Editing a nanobody against a CdiI immunity protein from Mixta

The surface covered by the nanobody combined a helical face bearing aromatic side chains, a loop with two consecutive prolines, and a neighbouring stretch of serines, glycine and phenylalanines. It belonged to a CdiI immunity protein domain-containing protein from Mixta, of which the sequence may represent one domain.

Target: MSNENYPSMREFFDIIWGPTSSDSFGFSYPEMVSTYINSVGRDEYLDYIIADIDKFLKEHPENASASVAFDALFSLPGFSLRFPPTLTVFLTWLSSYLKELAQQ

Starting nanobody: QVQLQESGGGLVQPGGSLRLSCAASGSTSGIFAMGWYRQAPGKQREQVATIVTPTITDYADSVKGRFTISRDNAKNTVYLQMNSLKPEDTAVYYCNAVKLLRGPDYEESWGQGTQVTVSS

Backbone model:
Amino acid sequence: MSNENYPSMREFFDIIWGPTSSDSFGFSYPEMVSTYINSVGRDEYLDYIIADIDKFLKEHPENASASVAFDALFSLPGFSLRFPPTLTVFLTWLSSYLKELAQQ
Amino acid sequence: QVQLQESGGGLVQPGGSLRLSCAASGSTSGIFAMGWYRQAPGKQREQVATIVTPTITDYADSVKGRFTISRDNAKNTVYLQMNSLKPEDTAVYYCNAVKLLRGPDYEESWGQGTQVTVSS
């Protein structure tokens, strides 16, 4: 839906980890992320993803509320549990990793 | 399989310090994150601190500013420096490791725990 608060983050997660994604899980999460970003290129699209993740973390600083908001964003109970060690730590790592990829 | 061995627990007075260590052994390739959890009698286990990289850490509000997590990847060891200890920090402290596997799979491993007692 185009009126979502985190449209680029939602699209990114749907493509890589969503329920409609390919069920090919032959790669670890860092490899899946880098493979996708290399395939679509990096520009302001990557910046929009990073900005949405950082916004989400700012608006949901505690993992319990972040997990509820995250699962609701995808209409997928328990989706946040797929991202250890906690969703907020995982998203913090992901934002940092994407920023690192943006510098390459 | 990852095996975790904690050390460094003990009895200290309020205001004291302890340093916990947790060494990982076995199949340690692919460990993504390590951390410390604690469980006081009659309470649920709670996160204390988690580390992914030297700059990506997380702390429970109750320990921010007093505890510091660090990781030595060469030794596959995580540390918890605990300063300004309070009686409410009394608990069994458990080391945790998260290893990323293929696809959406991951593996959690837990240590046996080390007792920390803060009492005057």

All structures and outcomes were computed, and none was confirmed by experiment. Residues were numbered sequentially along each chain, not by an antibody scheme. Each step edited the binder and was compared with the reference, the best design up to that point.

Step 1 combined A33L in CDR1 with G103A in CDR3. A33 had rested against the target's P85, and G103 had shared a backbone hydrogen bond with the target's F27. The predicted verdict on binding was strongly unfavorable. The variant could not be placed reliably on the target. Leucine may have crowded the proline, or alanine may have restricted a backbone that needed glycine's freedom.

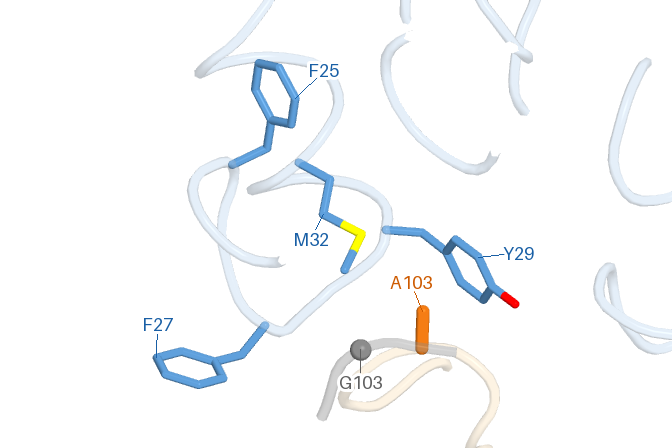
G103A near target F25, F27, Y29 and M32, with the old side chain gray, the new one orange and target residues blue. These views use one predicted model apiece and draw its polar contacts as dashes; the text follows the consensus of the predictions, so the two can differ.

Step 2 made V52P and D58E in CDR2, where V52 had touched the target's W93 and D58 its V89. The model indicated severely impaired binding. No dependable complex emerged. Proline removes a backbone hydrogen-bond donor and could have distorted CDR2, while glutamate extends a charge further beside a hydrophobic residue; either might have been responsible.

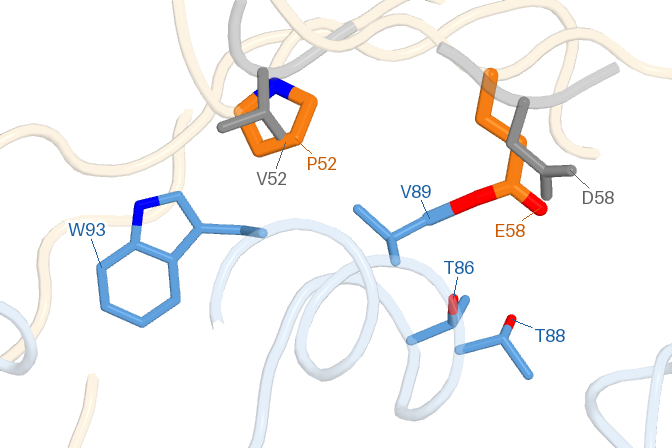
V52P and D58E with target T86, T88, V89 and W93.

Step 3 paired A33P with R102K. A33 had lain against target P85, while R102, in CDR3, had leaned on target F25 and hydrogen-bonded to its backbone. The pair was predicted to leave the binder holding the target far less tightly. Its position was uncertain. Lysine kept the positive charge, though with different hydrogen-bond geometry, and proline may have disturbed the backbone at the end of CDR1.

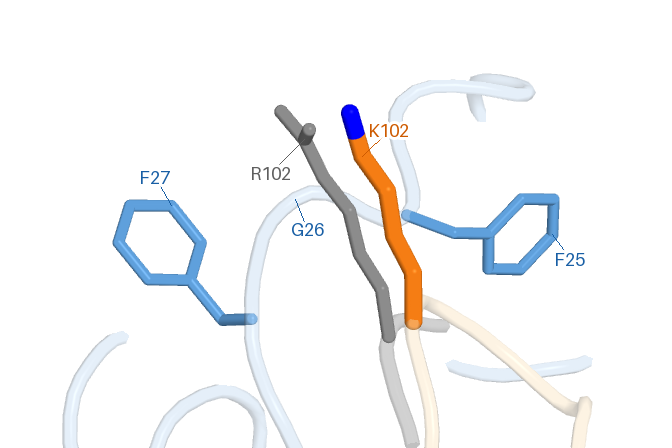
R102K laid onto the earlier design's pose, with target F25, G26 and F27.

Step 4 tested A33L with V98T. The old residues had met the target's proline pair, A33 at P85 and V98, in CDR3, at P84. Introducing these edits sharply lowered the predicted affinity. No trustworthy arrangement was found. Threonine would have brought a hydroxyl to a nonpolar contact, but leucine at 33 had now appeared in two poor variants and was also a suspect.

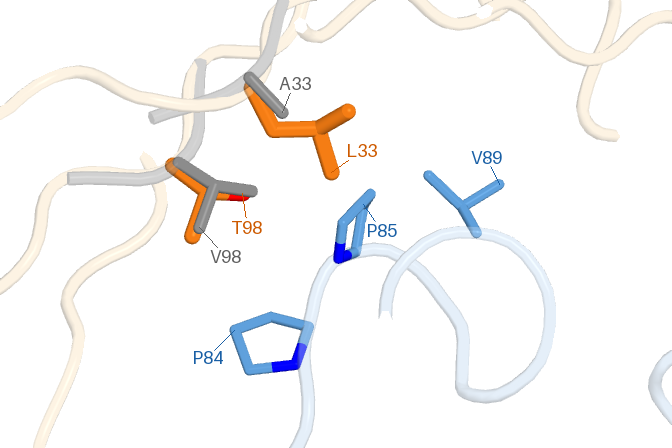
A33L and V98T laid onto the earlier design's pose, with target P84, P85 and V89.

Step 5 made I56T in CDR2 and P104A in CDR3. I56 had covered target T92 and W93, and P104 had only grazed target Y29 and R82. By the model's reckoning, the variant bound about as well as the reference, and it was not carried forward. T56 kept both contacts. A104 met target Y29 and M32, with a backbone hydrogen bond to Y29. The binder's F32 traded target P85 for Y29, its T50 reached target V89, and its T53 formed a backbone hydrogen bond to target W93, but G103 lost its bond to target F27. Gains and losses apparently balanced.

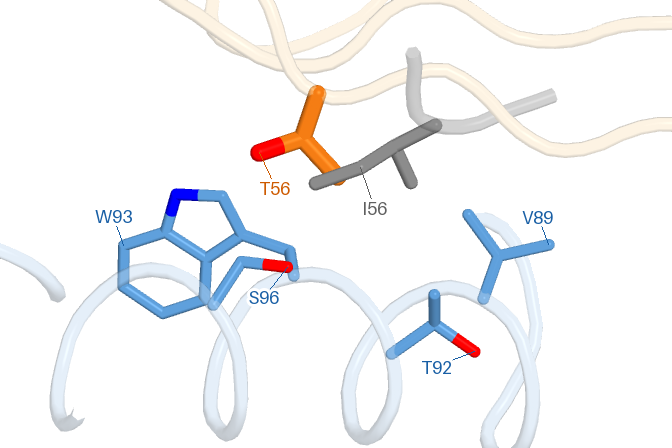
I56T with target V89, T92, W93 and S96.

Step 6 was the single edit F32A in CDR1. The phenylalanine had sat against the target's P85, F90 and W93. Predicted binding strength was plainly lower than for the reference. The model could not settle on a bound position. A methyl group presumably could not replace a ring spanning three hydrophobic neighbours.

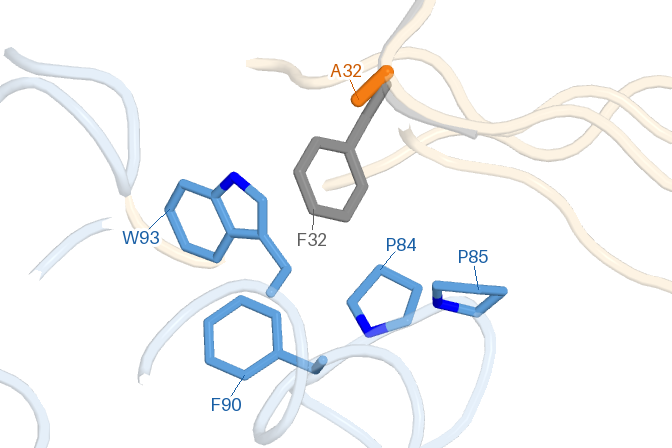
F32A laid onto the earlier design's pose, with target P84, P85, F90 and W93.

Step 7 combined F32L with I56A. Both old residues had touched target W93, with F32 also meeting target P85 and F90, and I56 meeting target T92. The computed verdict was heavily unfavorable. The complex was poorly defined. Shrinking two side chains around the same tryptophan likely removed too much hydrophobic contact, though their shares could not be separated.

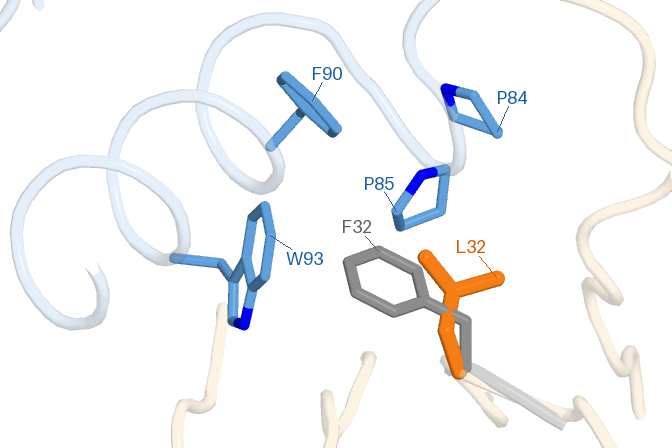
F32L laid onto the earlier design's pose, with target P84, P85, F90 and W93.

Step 8 tried F32M alone, again replacing the ring beside target P85, F90 and W93. The model reported greatly impaired binding. It offered no credible placement. Methionine is hydrophobic and fairly large, so the result suggested that phenylalanine's flat, rigid shape mattered too.

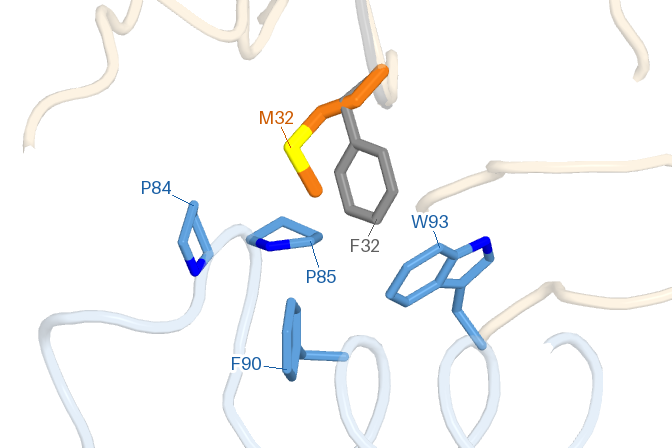
F32M laid onto the earlier design's pose, with target P84, P85, F90 and W93.

Step 9 made A33I and P104L. A33 had touched target P85, and P104 had brushed target Y29 and R82. The edits were expected to leave the binder much more loosely bound. Its placement remained unresolved. A branched residue may not have fitted at 33, or leucine may have been too bulky at 104, where alanine had been tolerated in step 5.

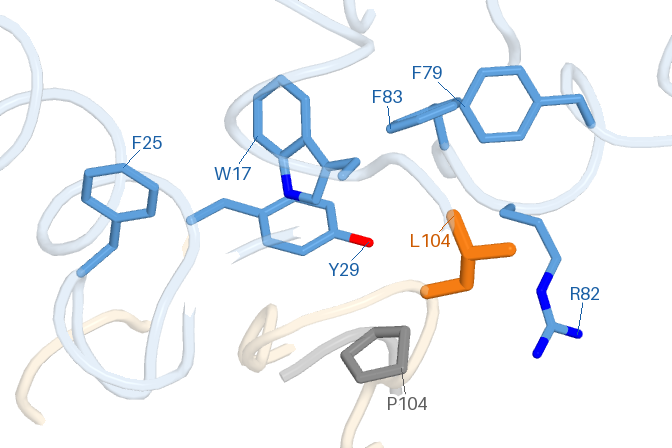
P104L with target W17, F25, Y29, F79, R82 and F83.

Step 10 paired F32I with R102I, replacing the ring against target P85, F90 and W93 and the arginine bonded to the backbone of target F25. Introducing them lowered the modelled affinity by a large margin. No reliable contacts could be read. The earlier single edits made the loss of F32 a plausible cause, leaving the effect of I102 unknown.

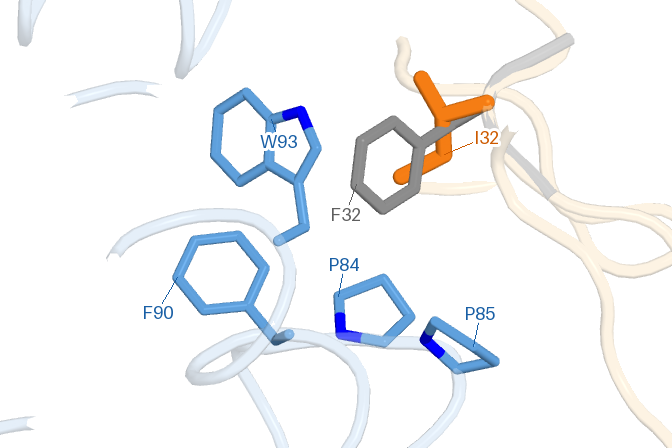
F32I laid onto the earlier design's pose, with target P84, P85, F90 and W93.

Step 11 made R102S alone, removing the long side chain that had lain along target F25 and bonded to its backbone. By the model's reckoning, this was a plainly stronger binder, and it became the reference. S102 lost the hydrogen bond but touched target F25 and G26, and the binder's Y106 gained contact with target R82. A smaller residue may have let CDR3 settle more comfortably, although the contacts only partly explained the gain.

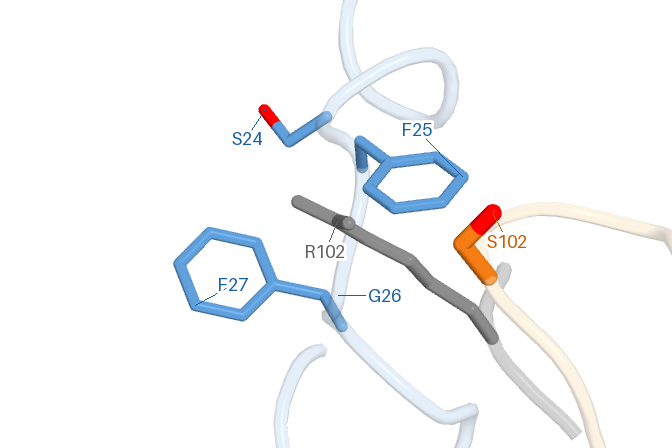
R102S with target S24, F25, G26 and F27.

Step 12 combined A33P with G103E, changing the alanine against target P85 and the glycine whose backbone bonded to target F27. Computed binding strength fell far below that of the reference. The binder had no well-defined position. Both sites had been small, and a proline or a long charged side chain may have disrupted the fit. Neither site was ever edited alone.

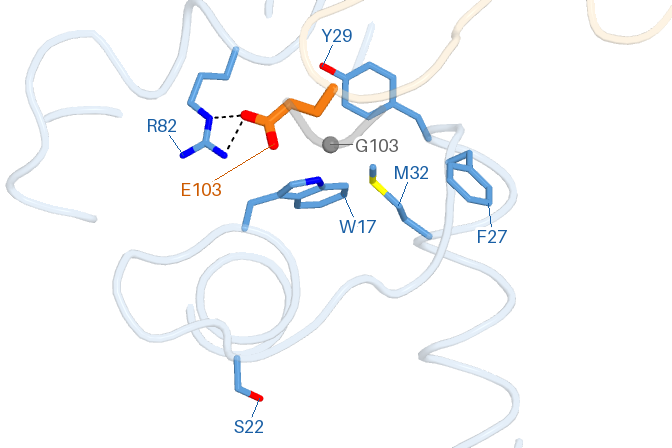
G103E with target W17, S22, F27, Y29, M32 and R82.

Step 13 tested V98L, lengthening the side chain that had touched target P84. The predicted verdict was strongly unfavorable. The model found no convincing complex. With the rest of CDR3 unchanged, there may have been no room for the extra carbon.

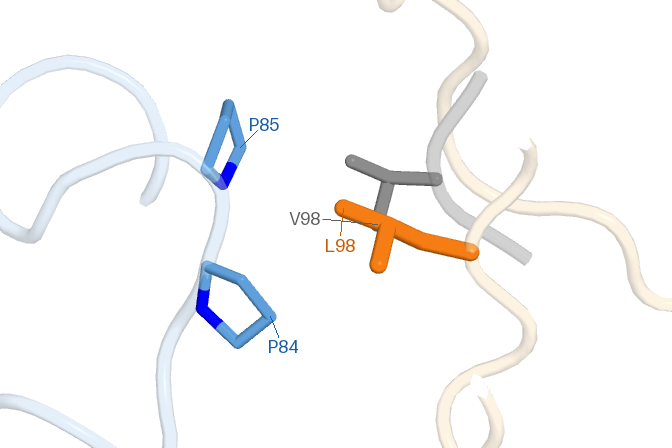
V98L with target P84 and P85.

Step 14 combined V98L with Y106N, also in CDR3. V98 had touched target P84, while Y106 had covered target R82 and P84 and hydrogen-bonded to the backbone of target L81. The model indicated greatly improved binding, and the variant became the reference. L98 reached both target P84 and P85, and N106 kept only P84. The binder's L100 gained a backbone hydrogen bond with target Y29 and contacts with target P84 and F90. Meanwhile A33 left target P85, S102 left target G26, and G103 lost its bond to target F27.

The only difference from step 13 was Y106N, which therefore reversed the outcome in the presence of L98. Removing the bulky tyrosine perhaps made room for leucine and let CDR3 rearrange. Whether Y106N would have helped alone was not tested.

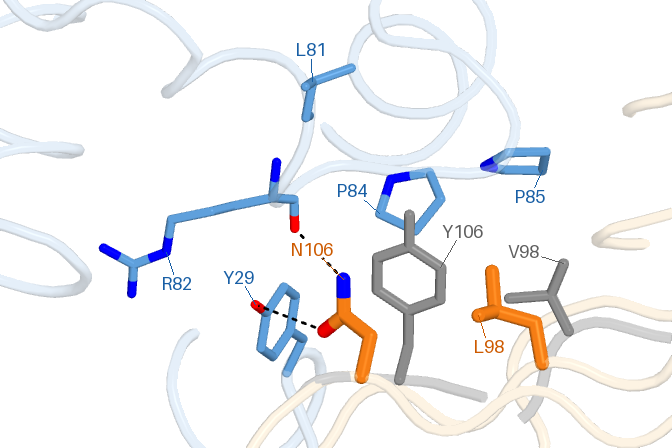
Y106N and V98L with target Y29, L81, R82, P84 and P85.

Step 15 made L100S in CDR3. L100 had nestled among target Y29, P84 and F90, sharing a backbone hydrogen bond with Y29. The edit was predicted to leave the binder plainly less tightly bound. S100 touched only target S28 and Y29, without the bond. The binder's F32 gained target Y29 and P84, and L101 traded target S28 for R82, but S102 lost its hydrogen bonds to target F27. Serine was probably too small and polar to anchor the loop.

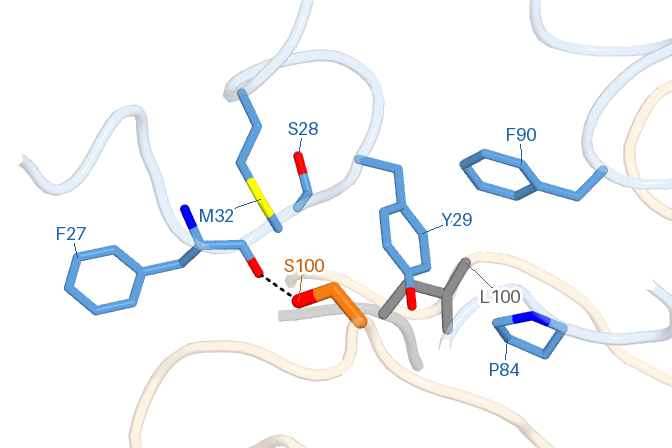
L100S with target F27, S28, Y29, M32, P84 and F90.

Step 16 paired F32W with L100H. F32 now lay against target F90 and W93, and L100 against target Y29, P84 and F90. Introducing the pair clearly lowered the predicted affinity. W32 added target Y29, P30 and P84, with a hydrogen bond to the P84 backbone. H100 touched target Y29 and M32 and bonded to the backbone of target F27, but lacked leucine's P84 and F90 contacts and its bond to Y29. S102 again lost its bonds to target F27. Tryptophan's extra contacts apparently did not offset a displaced CDR3, though either edit could have caused the shift.

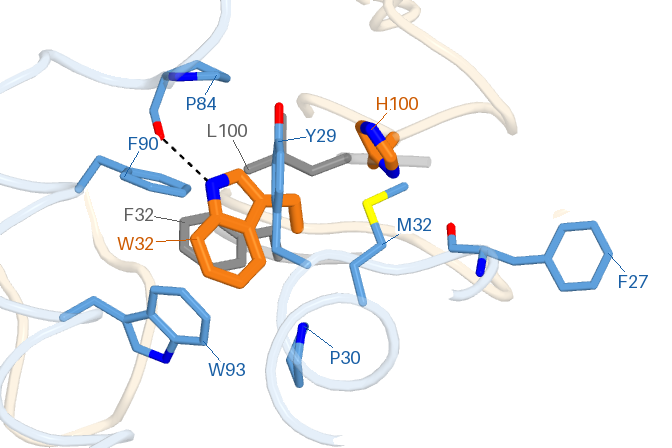
F32W and L100H with target F27, Y29, P30, M32, P84, F90 and W93.

Step 17 made S102R and P104G. In the rearranged loop, S102 had touched target F27 and M32 and bonded to the backbone of target S24 and F27, while P104 had rested on target F25. By the model's reckoning, the variant was a plainly stronger binder, and it became the reference. R102 kept the F27 and M32 contacts and the backbone pairing with F27. It added a salt bridge to target D23 and hydrogen bonds to target S21 and the backbone of target S22 and G26. G104 only skimmed target Y29 and R82. Arginine, whose removal had helped in step 11, now seemed to reach partners suited to its charge. Glycine's flexibility may have assisted, so neither edit could take sole credit.

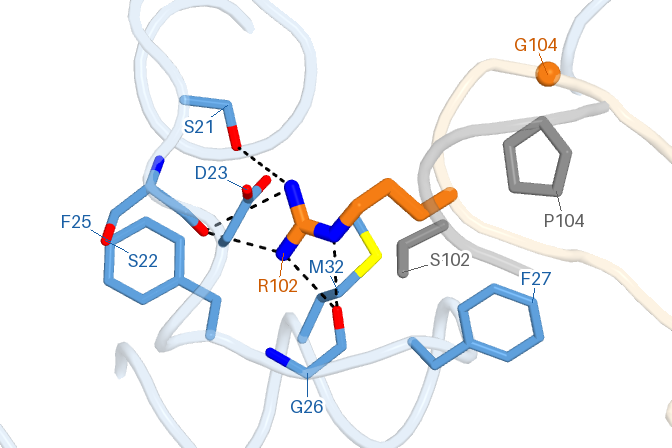
S102R and P104G with target S21, S22, D23, F25, G26, F27 and M32.

That variant was the best overall, with a confidently modelled interface and far better predicted binding than the start. It carried V98L, P104G and Y106N, with position 102 returned to arginine.

Final nanobody: QVQLQESGGGLVQPGGSLRLSCAASGSTSGIFAMGWYRQAPGKQREQVATIVTPTITDYADSVKGRFTISRDNAKNTVYLQMNSLKPEDTAVYYCNALKLLRGGDNEESWGQGTQVTVSS

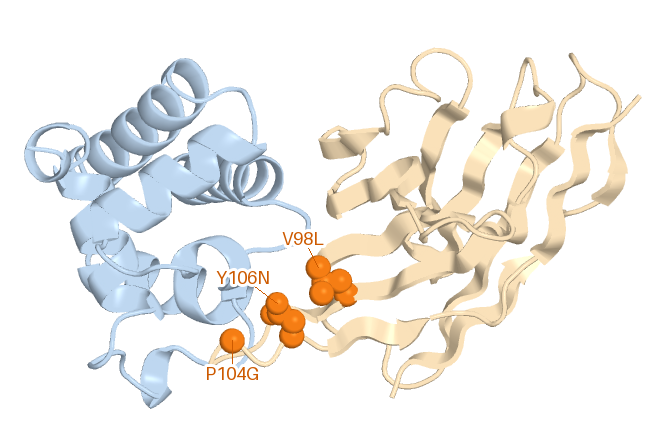
The final complex, with the target pale blue, the binder pale orange and side chains differing from the start as orange spheres.

The predictions favored a binder that covered the target's hydrophobic patch closely. That meant phenylalanine at binder position 32 against target F90 and W93, supported by V52 and I56 around W93, and leucine at 100 among target Y29, P84 and F90. Leucine at 98 suited the target's proline pair when accompanied by the smaller N106, but not by tyrosine. Along the polar stretch, the predictions favored backbone pairing with target F27 and Y29 and, with CDR3 rearranged and glycine at 104, an arginine at 102 reaching target D23. They argued against nonaromatic residues at 32 and a small polar residue at 100. Larger residues or proline at 33, proline at 52 and replacements for G103 also looked best avoided, though that evidence came only from paired edits.